# Fitting a helical minibinder to the transcriptional activator Mta

A phenylalanine sits on a loop between helices of Mta, an HTH-type transcriptional activator from Bacilli, and both helices of a 66-residue minibinder lie against it. Nothing here is measured in a laboratory: all structures and binding effects are model predictions.

Target sequence: MEALARQNGREEESAAAFNQVFQSLAENMQQGLPVDAAENQEQAARLLQAIRTYGFDCSIEVFGHIGKGYVYNPEFKKNIDKFGAGTAQYTSDVIAAYVQTNAE

Starting binder: SSLREIYEELKEAFEEMEANFEDRIRRARERGRSEEVISLLRDMKSNFKELLESAFEQVEEEIRQQ

Predicted starting complex, target first:
Amino acid sequence: MEALARQNGREEESAAAFNQVFQSLAENMQQGLPVDAAENQEQAARLLQAIRTYGFDCSIEVFGHIGKGYVYNPEFKKNIDKFGAGTAQYTSDVIAAYVQTNAE
Amino acid sequence: SSLREIYEELKEAFEEMEANFEDRIRRARERGRSEEVISLLRDMKSNFKELLESAFEQVEEEIRQQ
């Protein structure tokens, strides 16, 4: 496992980047932070950067629709809600706030 | 951007994502990376494919509701 992990560096970094964002959003949600709180907007920016770094050159507008997809697609919703019940919807709402602020 | 423009942007993103992963997998094989590394790259590709498909379906639903 350690030798494989060393060989898989960037790939494991990708999973860690996404998991860290969802974990932080779940914690912020449990603290009652509003979706437009600075802490949440920072996590949205990190999520967009992770998509751009590991996946594709994602525009802010597409990012908004990805966010809606986290709730629309039951498998994504189920997996993100493992970080805490309601995390997928909260993430979608955080991203919507990010897009509204940054689309112009 | 209109929903139609976003739909076309998603198509371009899908093509870019697939090309990038195909290239990464090809390079990993040329460098002799393990089958486990190749499998992780395929899993990442599949995850981004599902992410983009979810966004496509959501955009199509918005278009139908206009």
């Amino acid at each position: 496992m350690e030798a494989l992990a060393r060989q898989n560096g960037r790939e494991e970094e990708s999973a860690a980047a996404f998991n860290q964002v969802f974990q932080s959003l779940a914690e912020n949600m449990q603290q009652g932070l509003p979706v437009d709180a600075a802490e949440n907007q920072e996590q949205a920016a990190r999520l967009l950067q992770a998509i751009r770094t590991y996946g594709f050159d994602c525009s802010i507008e597409v990012f908004g629709h990805i966010g809606k997809g986290y709730v629309y697609n039951p498998e994504f919703k189920k997996n993100i809600d493992k970080f805490g019940a309601g995390t997928a919807q909260y993430t979608s709402d955080v991203i919507a706030a990010y897009v509204q602020t940054n689309a112009e | 951007s209109s929903l139609r423009e976003i739909y076309e942007e998603l198509k371009e993103a899908f093509e870019e994502m697939e090309a990038n992963f195909e290239d990464r997998i090809r390079r990993a094989r040329e460098r002799g990376r393990s089958e486990e590394v190749i499998s992780l790259l395929r899993d990442m590709k599949s995850n981004f494919k599902e992410l983009l498909e979810s966004a496509f379906e959501q955009v199509e639903e918005e278009i139908r509701q206009q």

Each round makes substitutions in the incumbent, the best binder so far, and compares the result with it. Because substitutions come in groups, explanations are inferences.

## Round 1: Phe37, Trp48, Arg62

Problem: What comes of phenylalanine in place of Val37, tryptophan in place of Phe48 and arginine in place of Glu62, all on the binder's second helix?

Solution: Predicted affinity is much lower. Arg62 turns a salt bridge with target Lys68 into a likely repulsion. Phe37 adds contact with target Glu11. Trp48 keeps the same target neighbours, Phe18, Ile51, Tyr54, Gly55 and Phe56, but may crowd them.

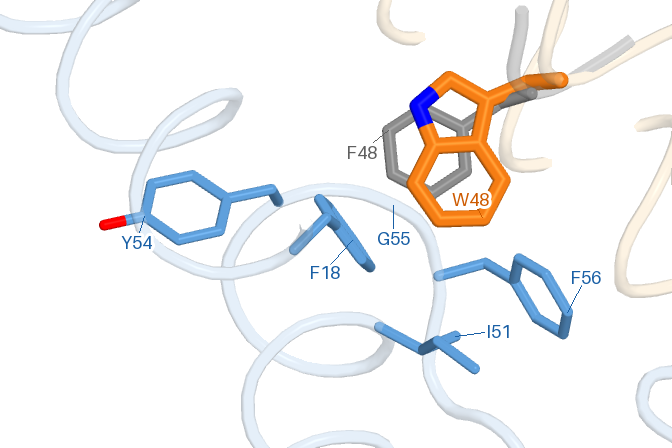
Tryptophan (orange) in place of Phe48 (gray), with target Phe18, Ile51, Tyr54, Gly55 and Phe56 (blue). Only one of the repeated predictions is pictured each time, with dashes for its possible hydrogen bonds; the text follows the consensus of the predictions, so the two can differ.

## Round 2: Tyr21, Leu50

Problem: How does the binder fare with tyrosine in place of Phe21 and leucine in place of Glu50?

Solution: Predicted affinity is higher, making this the incumbent. On the first helix, Tyr21 hydrogen-bonds to the backbone of target Tyr54, which Phe21 only grazes, while binder Arg24 loses its bond there. Leu50 rests on target Phe76 as glutamate does, but a nonpolar side chain plausibly suits that ring better.

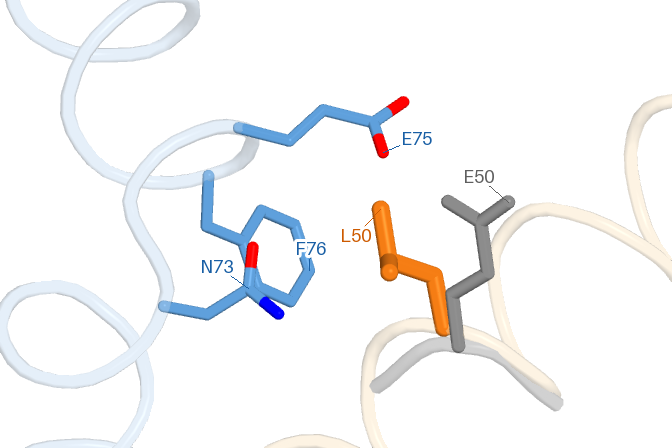
Leucine in place of Glu50, with target Asn73, Glu75 and Phe76.

## Round 3: Ser24, Tyr55

Problem: What about serine in place of Arg24 and tyrosine in place of Ala55?

Solution: Predicted affinity is far lower. The complex cannot be placed reliably, so the new contacts are unknown. In the incumbent, Arg24 only brushes the target, whereas Ala55 sits against target Ile66, where a ring may not fit.

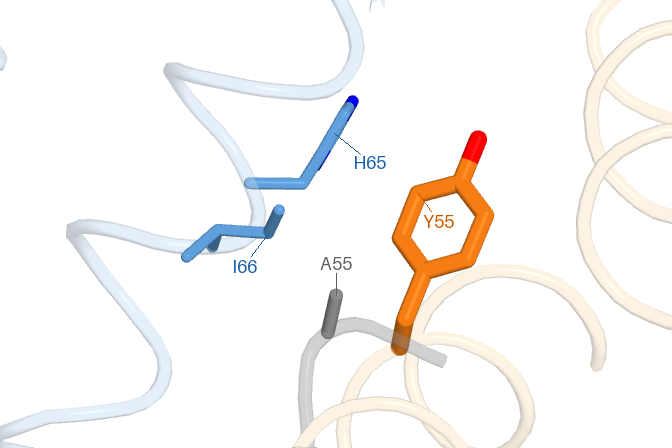
Tyrosine in place of Ala55, with target His65 and Ile66.

## Round 4: Met41, Leu55

Problem: What follows from methionine in place of Leu41 and leucine in place of Ala55?

Solution: Predicted affinity is lower. Met41 keeps the contact with target Glu11. Leu55 touches target His65 as well as Ile66, but binder Leu50 leaves target Phe76, and binder Leu51 leaves target Ile51 and Phe56. The added bulk may prop the helix away.

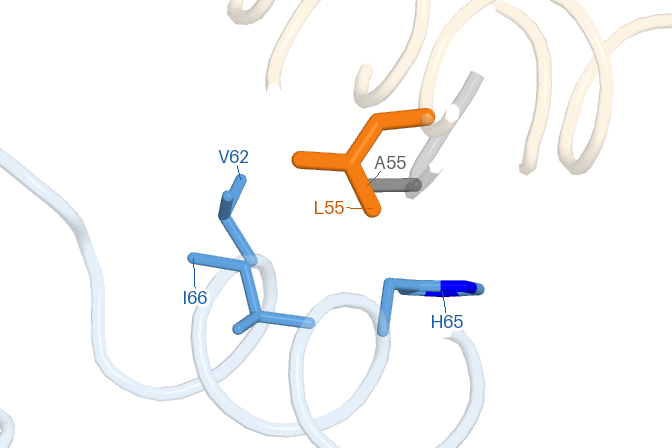
Leucine in place of Ala55, with target Val62, His65 and Ile66.

## Round 5: Gly55, Val57, Asp62

Problem: What happens with glycine in place of Ala55, valine in place of Glu57 and aspartate in place of Glu62?

Solution: The design has much lower predicted affinity. Gly55 nearly loses target Ile66 and may loosen the helix, while Val57 gives up target Tyr72. Asp62 keeps the salt bridge to target Lys68 and bonds to His65, but binder Gln58 loses its own bond to that histidine.

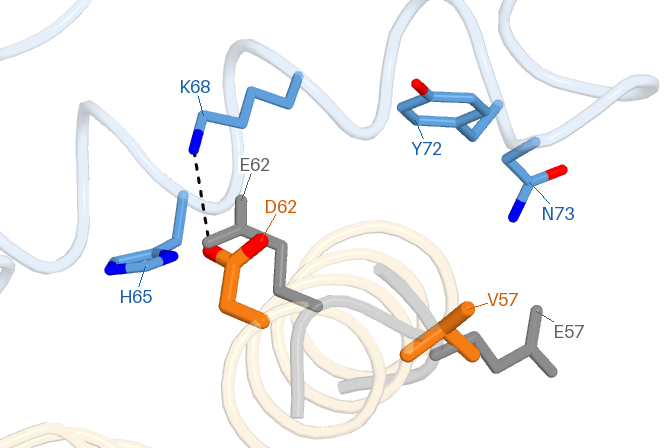
Aspartate in place of Glu62 and valine in place of Glu57, with target His65, Lys68, Tyr72 and Asn73.

## Round 6: Met1, Val48, Gln62

Problem: Where do methionine in place of Ser1, valine in place of Phe48 and glutamine in place of Glu62 lead?

Solution: To far lower predicted affinity. Val48 reaches only target Gly55, probably leaving the hydrophobic pocket underfilled. Met1 drops serine's hydrogen bonds to target Glu61, and neutral Gln62 cannot form the salt bridge with target Lys68.

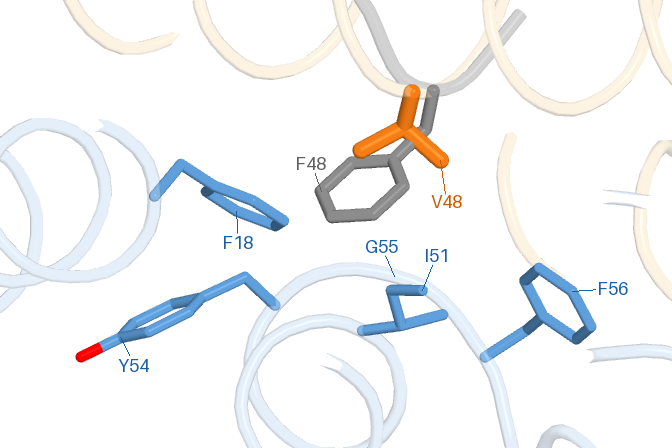
Valine in place of Phe48, with target Phe18, Ile51, Tyr54, Gly55 and Phe56.

## Round 7: Leu13, Met21, Ala40

Problem: What is the effect of leucine in place of Ala13, methionine in place of Tyr21 and alanine in place of Leu40?

Solution: Predicted affinity is about the same, and the incumbent stays. Leu13 keeps target Phe56 and adds Cys58, while Ala40 still meets target Glu11. Met21 forfeits the bond to target Tyr54, a loss that is either small or offset.

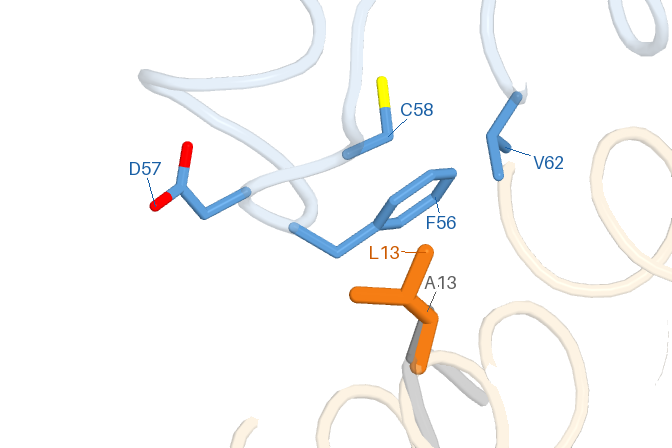
Leucine in place of Ala13, with target Phe56, Asp57, Cys58 and Val62.

## Round 8: Val6, Phe21, Glu58

Problem: And valine in place of Ile6, phenylalanine in place of Tyr21 and glutamate in place of Gln58?

Solution: Predicted affinity hardly moves, so none is kept. Val6 retains target Glu61 and His65, and Glu58 reproduces glutamine's contacts with target His65, Lys68 and Tyr72. Phe21 cannot bond to the backbone of target Tyr54, but binder Arg24 resumes that role, perhaps compensating.

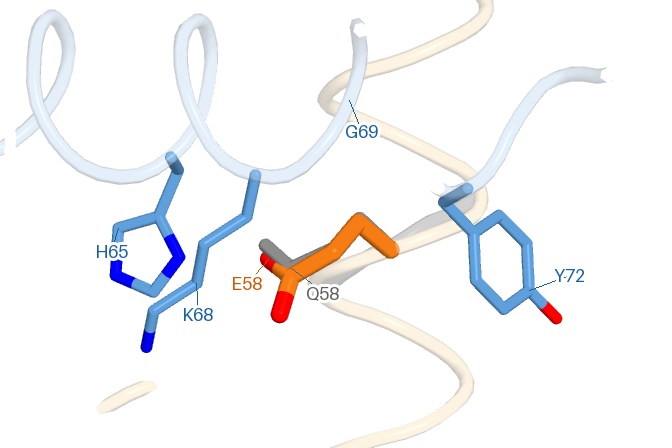
Glutamate in place of Gln58, with target His65, Lys68, Gly69 and Tyr72.

## Round 9: Tyr54, Phe58

Problem: How does the second helix take tyrosine in place of Ser54 and phenylalanine in place of Gln58?

Solution: Predicted affinity is much lower. The new tyrosine keeps a bond to target Asn73 but trades contact with Gly69 for Phe76. Phe58 loses the bond to target His65 and the contact with Tyr72, and binder Glu62 loses its salt bridge. The rings may be too bulky here.

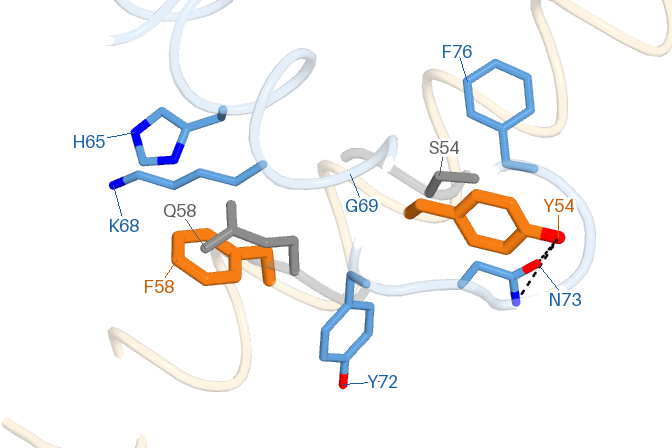
Tyrosine in place of Ser54 and phenylalanine in place of Gln58, with target His65, Lys68, Gly69, Tyr72, Asn73 and Phe76.

## Round 10: Ser13, Met51, Glu58

Problem: What results from serine in place of Ala13, methionine in place of Leu51 and glutamate in place of Gln58?

Solution: This design has higher predicted affinity and becomes the incumbent. All three keep their partners, so contacts explain little, though binder Glu62 gains a bond to target His65. Flexible Met51 may fit better among target Ile51, Phe56, Ile66 and Phe76. Glu58 complements target Lys68 in charge, but brings no net gain in round 8.

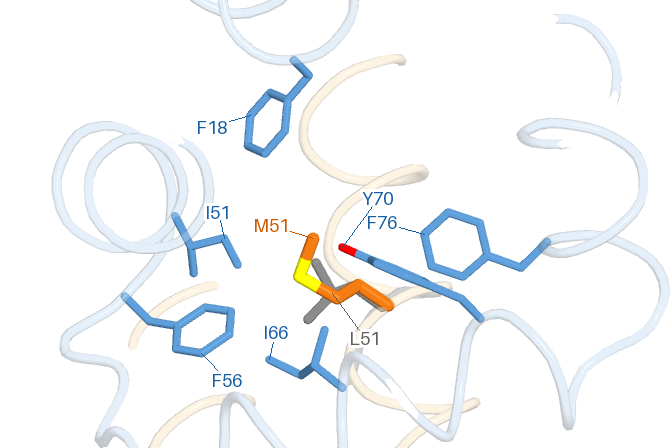
Methionine in place of Leu51, with target Phe18, Ile51, Phe56, Ile66, Tyr70 and Phe76.

## Round 11: Ala6, Asp9, Ala52

Problem: What about alanine in place of Ile6, aspartate in place of Glu9 and alanine in place of Leu52?

Solution: Far lower affinity is predicted. Ala6 slips from target His65 to Glu61, and the shorter Asp9 loses the bond to target Ser59 and scarcely reaches Val62. Ala52 still meets target Phe56, presumably covering less of it.

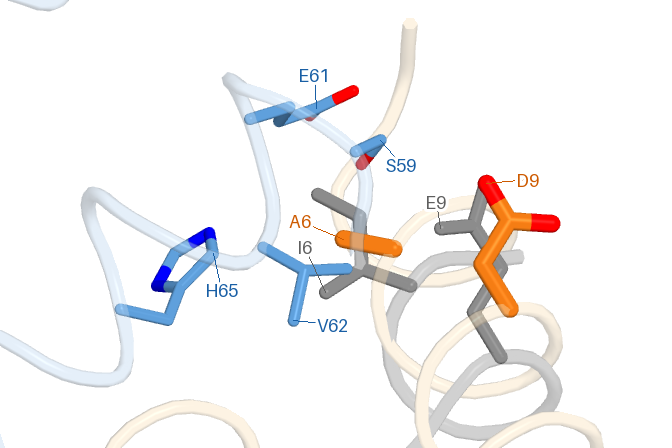
Alanine in place of Ile6 and aspartate in place of Glu9, with target Ser59, Glu61, Val62 and His65.

## Round 12: Val16, Gln61

Problem: What changes with valine in place of Glu16 and glutamine in place of the binder's Glu61?

Solution: Predicted affinity is essentially unchanged, and the incumbent remains. Val16 gives up target Phe56 and a bond to the backbone of Asp57, suggesting these contacts add little. Gln61 lies on target Tyr72 as glutamate does, apparently needing no charge.

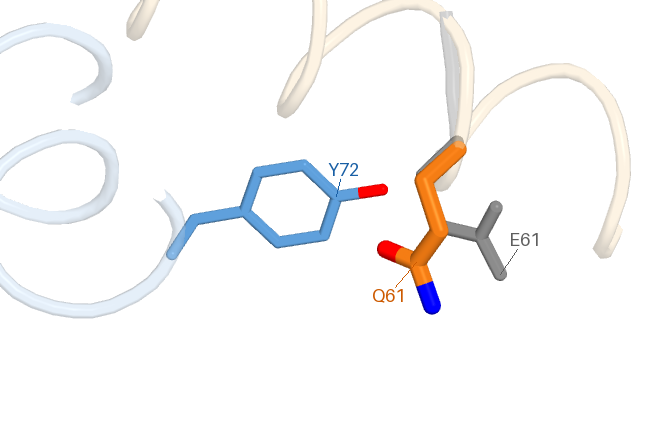
Glutamine in place of binder Glu61, with target Tyr72.

## Round 13: His24, His33, Trp52

Problem: What comes of histidine in place of both Arg24 and Arg33, with tryptophan in place of Leu52?

Solution: Predicted affinity is much lower. His24 loses the salt bridge that the incumbent's Arg24 makes with target Glu11. His33, in the binder's loop, touches target Ala3. Trp52 stays on target Phe56, but binder Phe48 loses that ring, possibly through crowding.

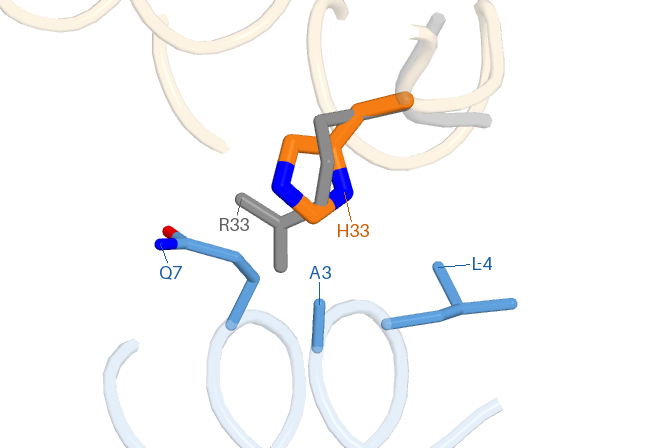
Histidine in place of Arg33, with target Ala3, Leu4 and Gln7 and the old binder laid onto the new pose.

## Round 14: Gln33, Ser58, Ile64

Problem: How do glutamine in place of Arg33, serine in place of Glu58 and isoleucine in place of Arg64 fare?

Solution: Predicted affinity is lower. Ser58 seems too short for target His65, Lys68 and Tyr72, and binder residues 58 and 62 both lose their bonds to that histidine. Gln33 gains target Leu4 and a bond to Gln7, while Ile64 drops only a faint touch on target Tyr72.

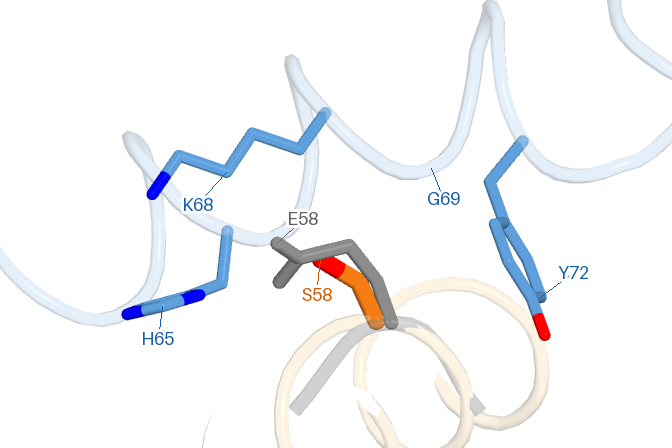
Serine in place of Glu58, with target His65, Lys68, Gly69 and Tyr72.

## Round 15: Asp16, His31, Met55

Problem: What follows from aspartate in place of Glu16, histidine in place of Arg31 and methionine in place of Ala55?

Solution: Predicted affinity ends up far lower. Asp16 leaves the interface, though Val16 does so without evident cost, and position 31 stays out of contact. Suspicion falls on Met55, which adds target Val62 to His65 and Ile66 but may overfill the space.

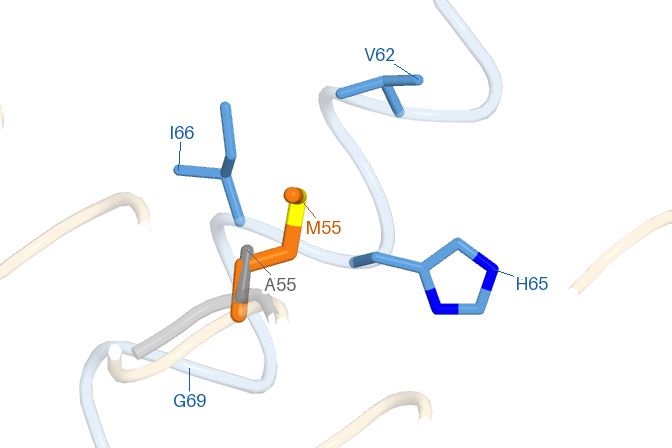
Methionine in place of Ala55, with target Val62, His65, Ile66 and Gly69.

## Round 16: Gln13, Ala58

Problem: What happens with glutamine in place of Ser13 and alanine in place of Glu58?

Solution: Much lower predicted affinity results. Gln13 keeps target Phe56 and adds a bond to the backbone of Asp57. Ala58 retains only target Lys68, losing the His65 bond and Tyr72, which is a plausible cost. Binder Arg24 also loses its salt bridge.

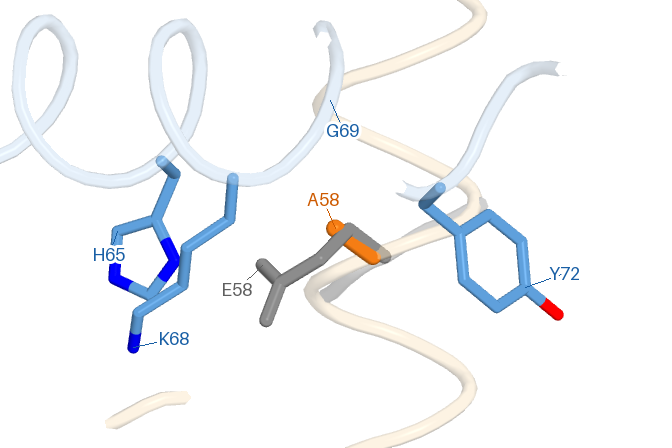
Alanine in place of Glu58, with target His65, Lys68, Gly69 and Tyr72.

## Round 17: Glu31, Asp47

Problem: What is the effect of glutamate in place of Arg31 and aspartate in place of Asn47?

Solution: Predicted affinity stays level, and neither is kept. Neither position holds a lasting contact with the target before or after, which probably explains why the charge changes matter little.

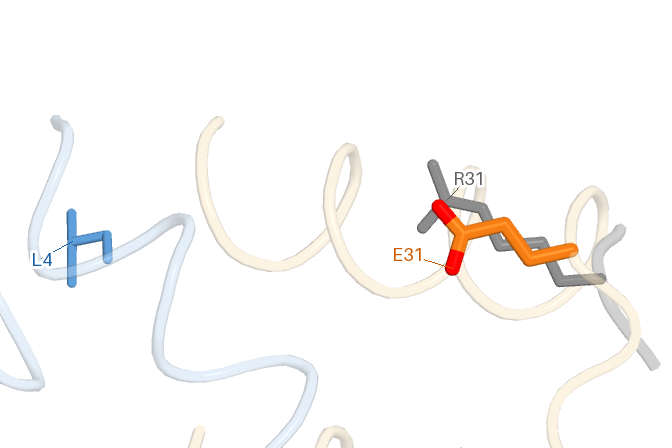
Glutamate in place of Arg31, with target Leu4.

## What the target wants

The best design is the incumbent from round 10. It carries Ser13, Tyr21, Leu50, Met51 and Glu58, with higher predicted affinity than the start and a confidently modelled interface.

Final binder: SSLREIYEELKESFEEMEANYEDRIRRARERGRSEEVISLLRDMKSNFKLMLESAFEEVEEEIRQQ

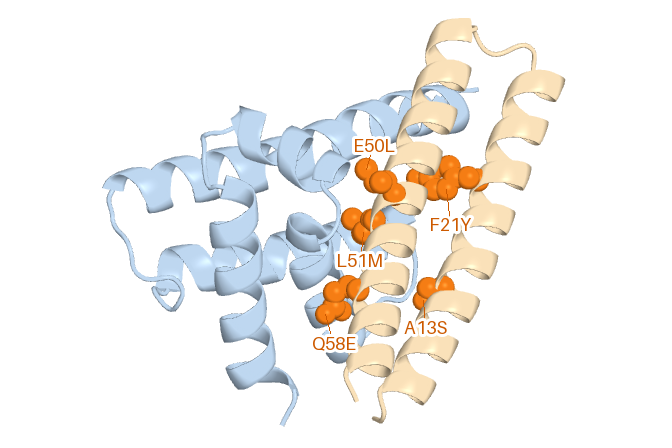
The final complex, with the target pale blue, the binder pale orange and side chains that differ from the start as orange spheres.

The predictions favor a closely fitted hydrophobic centre around target Phe56, with binder Phe48, Met51 and Leu52 against it and Leu50 on target Phe76. Binder position 55 appears to need alanine, since every larger or smaller replacement belongs to a design with lower predicted affinity.

Around that centre, they favor polar side chains with enough reach: glutamate or glutamine at binder position 58 for target His65, Glu62 for target Lys68, Glu9 for target Ser59 and Arg24 near target Glu11. Binder positions 16, 21, 31 and 47 look more forgiving.

Although no substitution is tested alone, the predictions argue against resizing binder positions 48 and 52, putting rings at 54 and 58, shortening 58, or placing a positive charge beside target Lys68.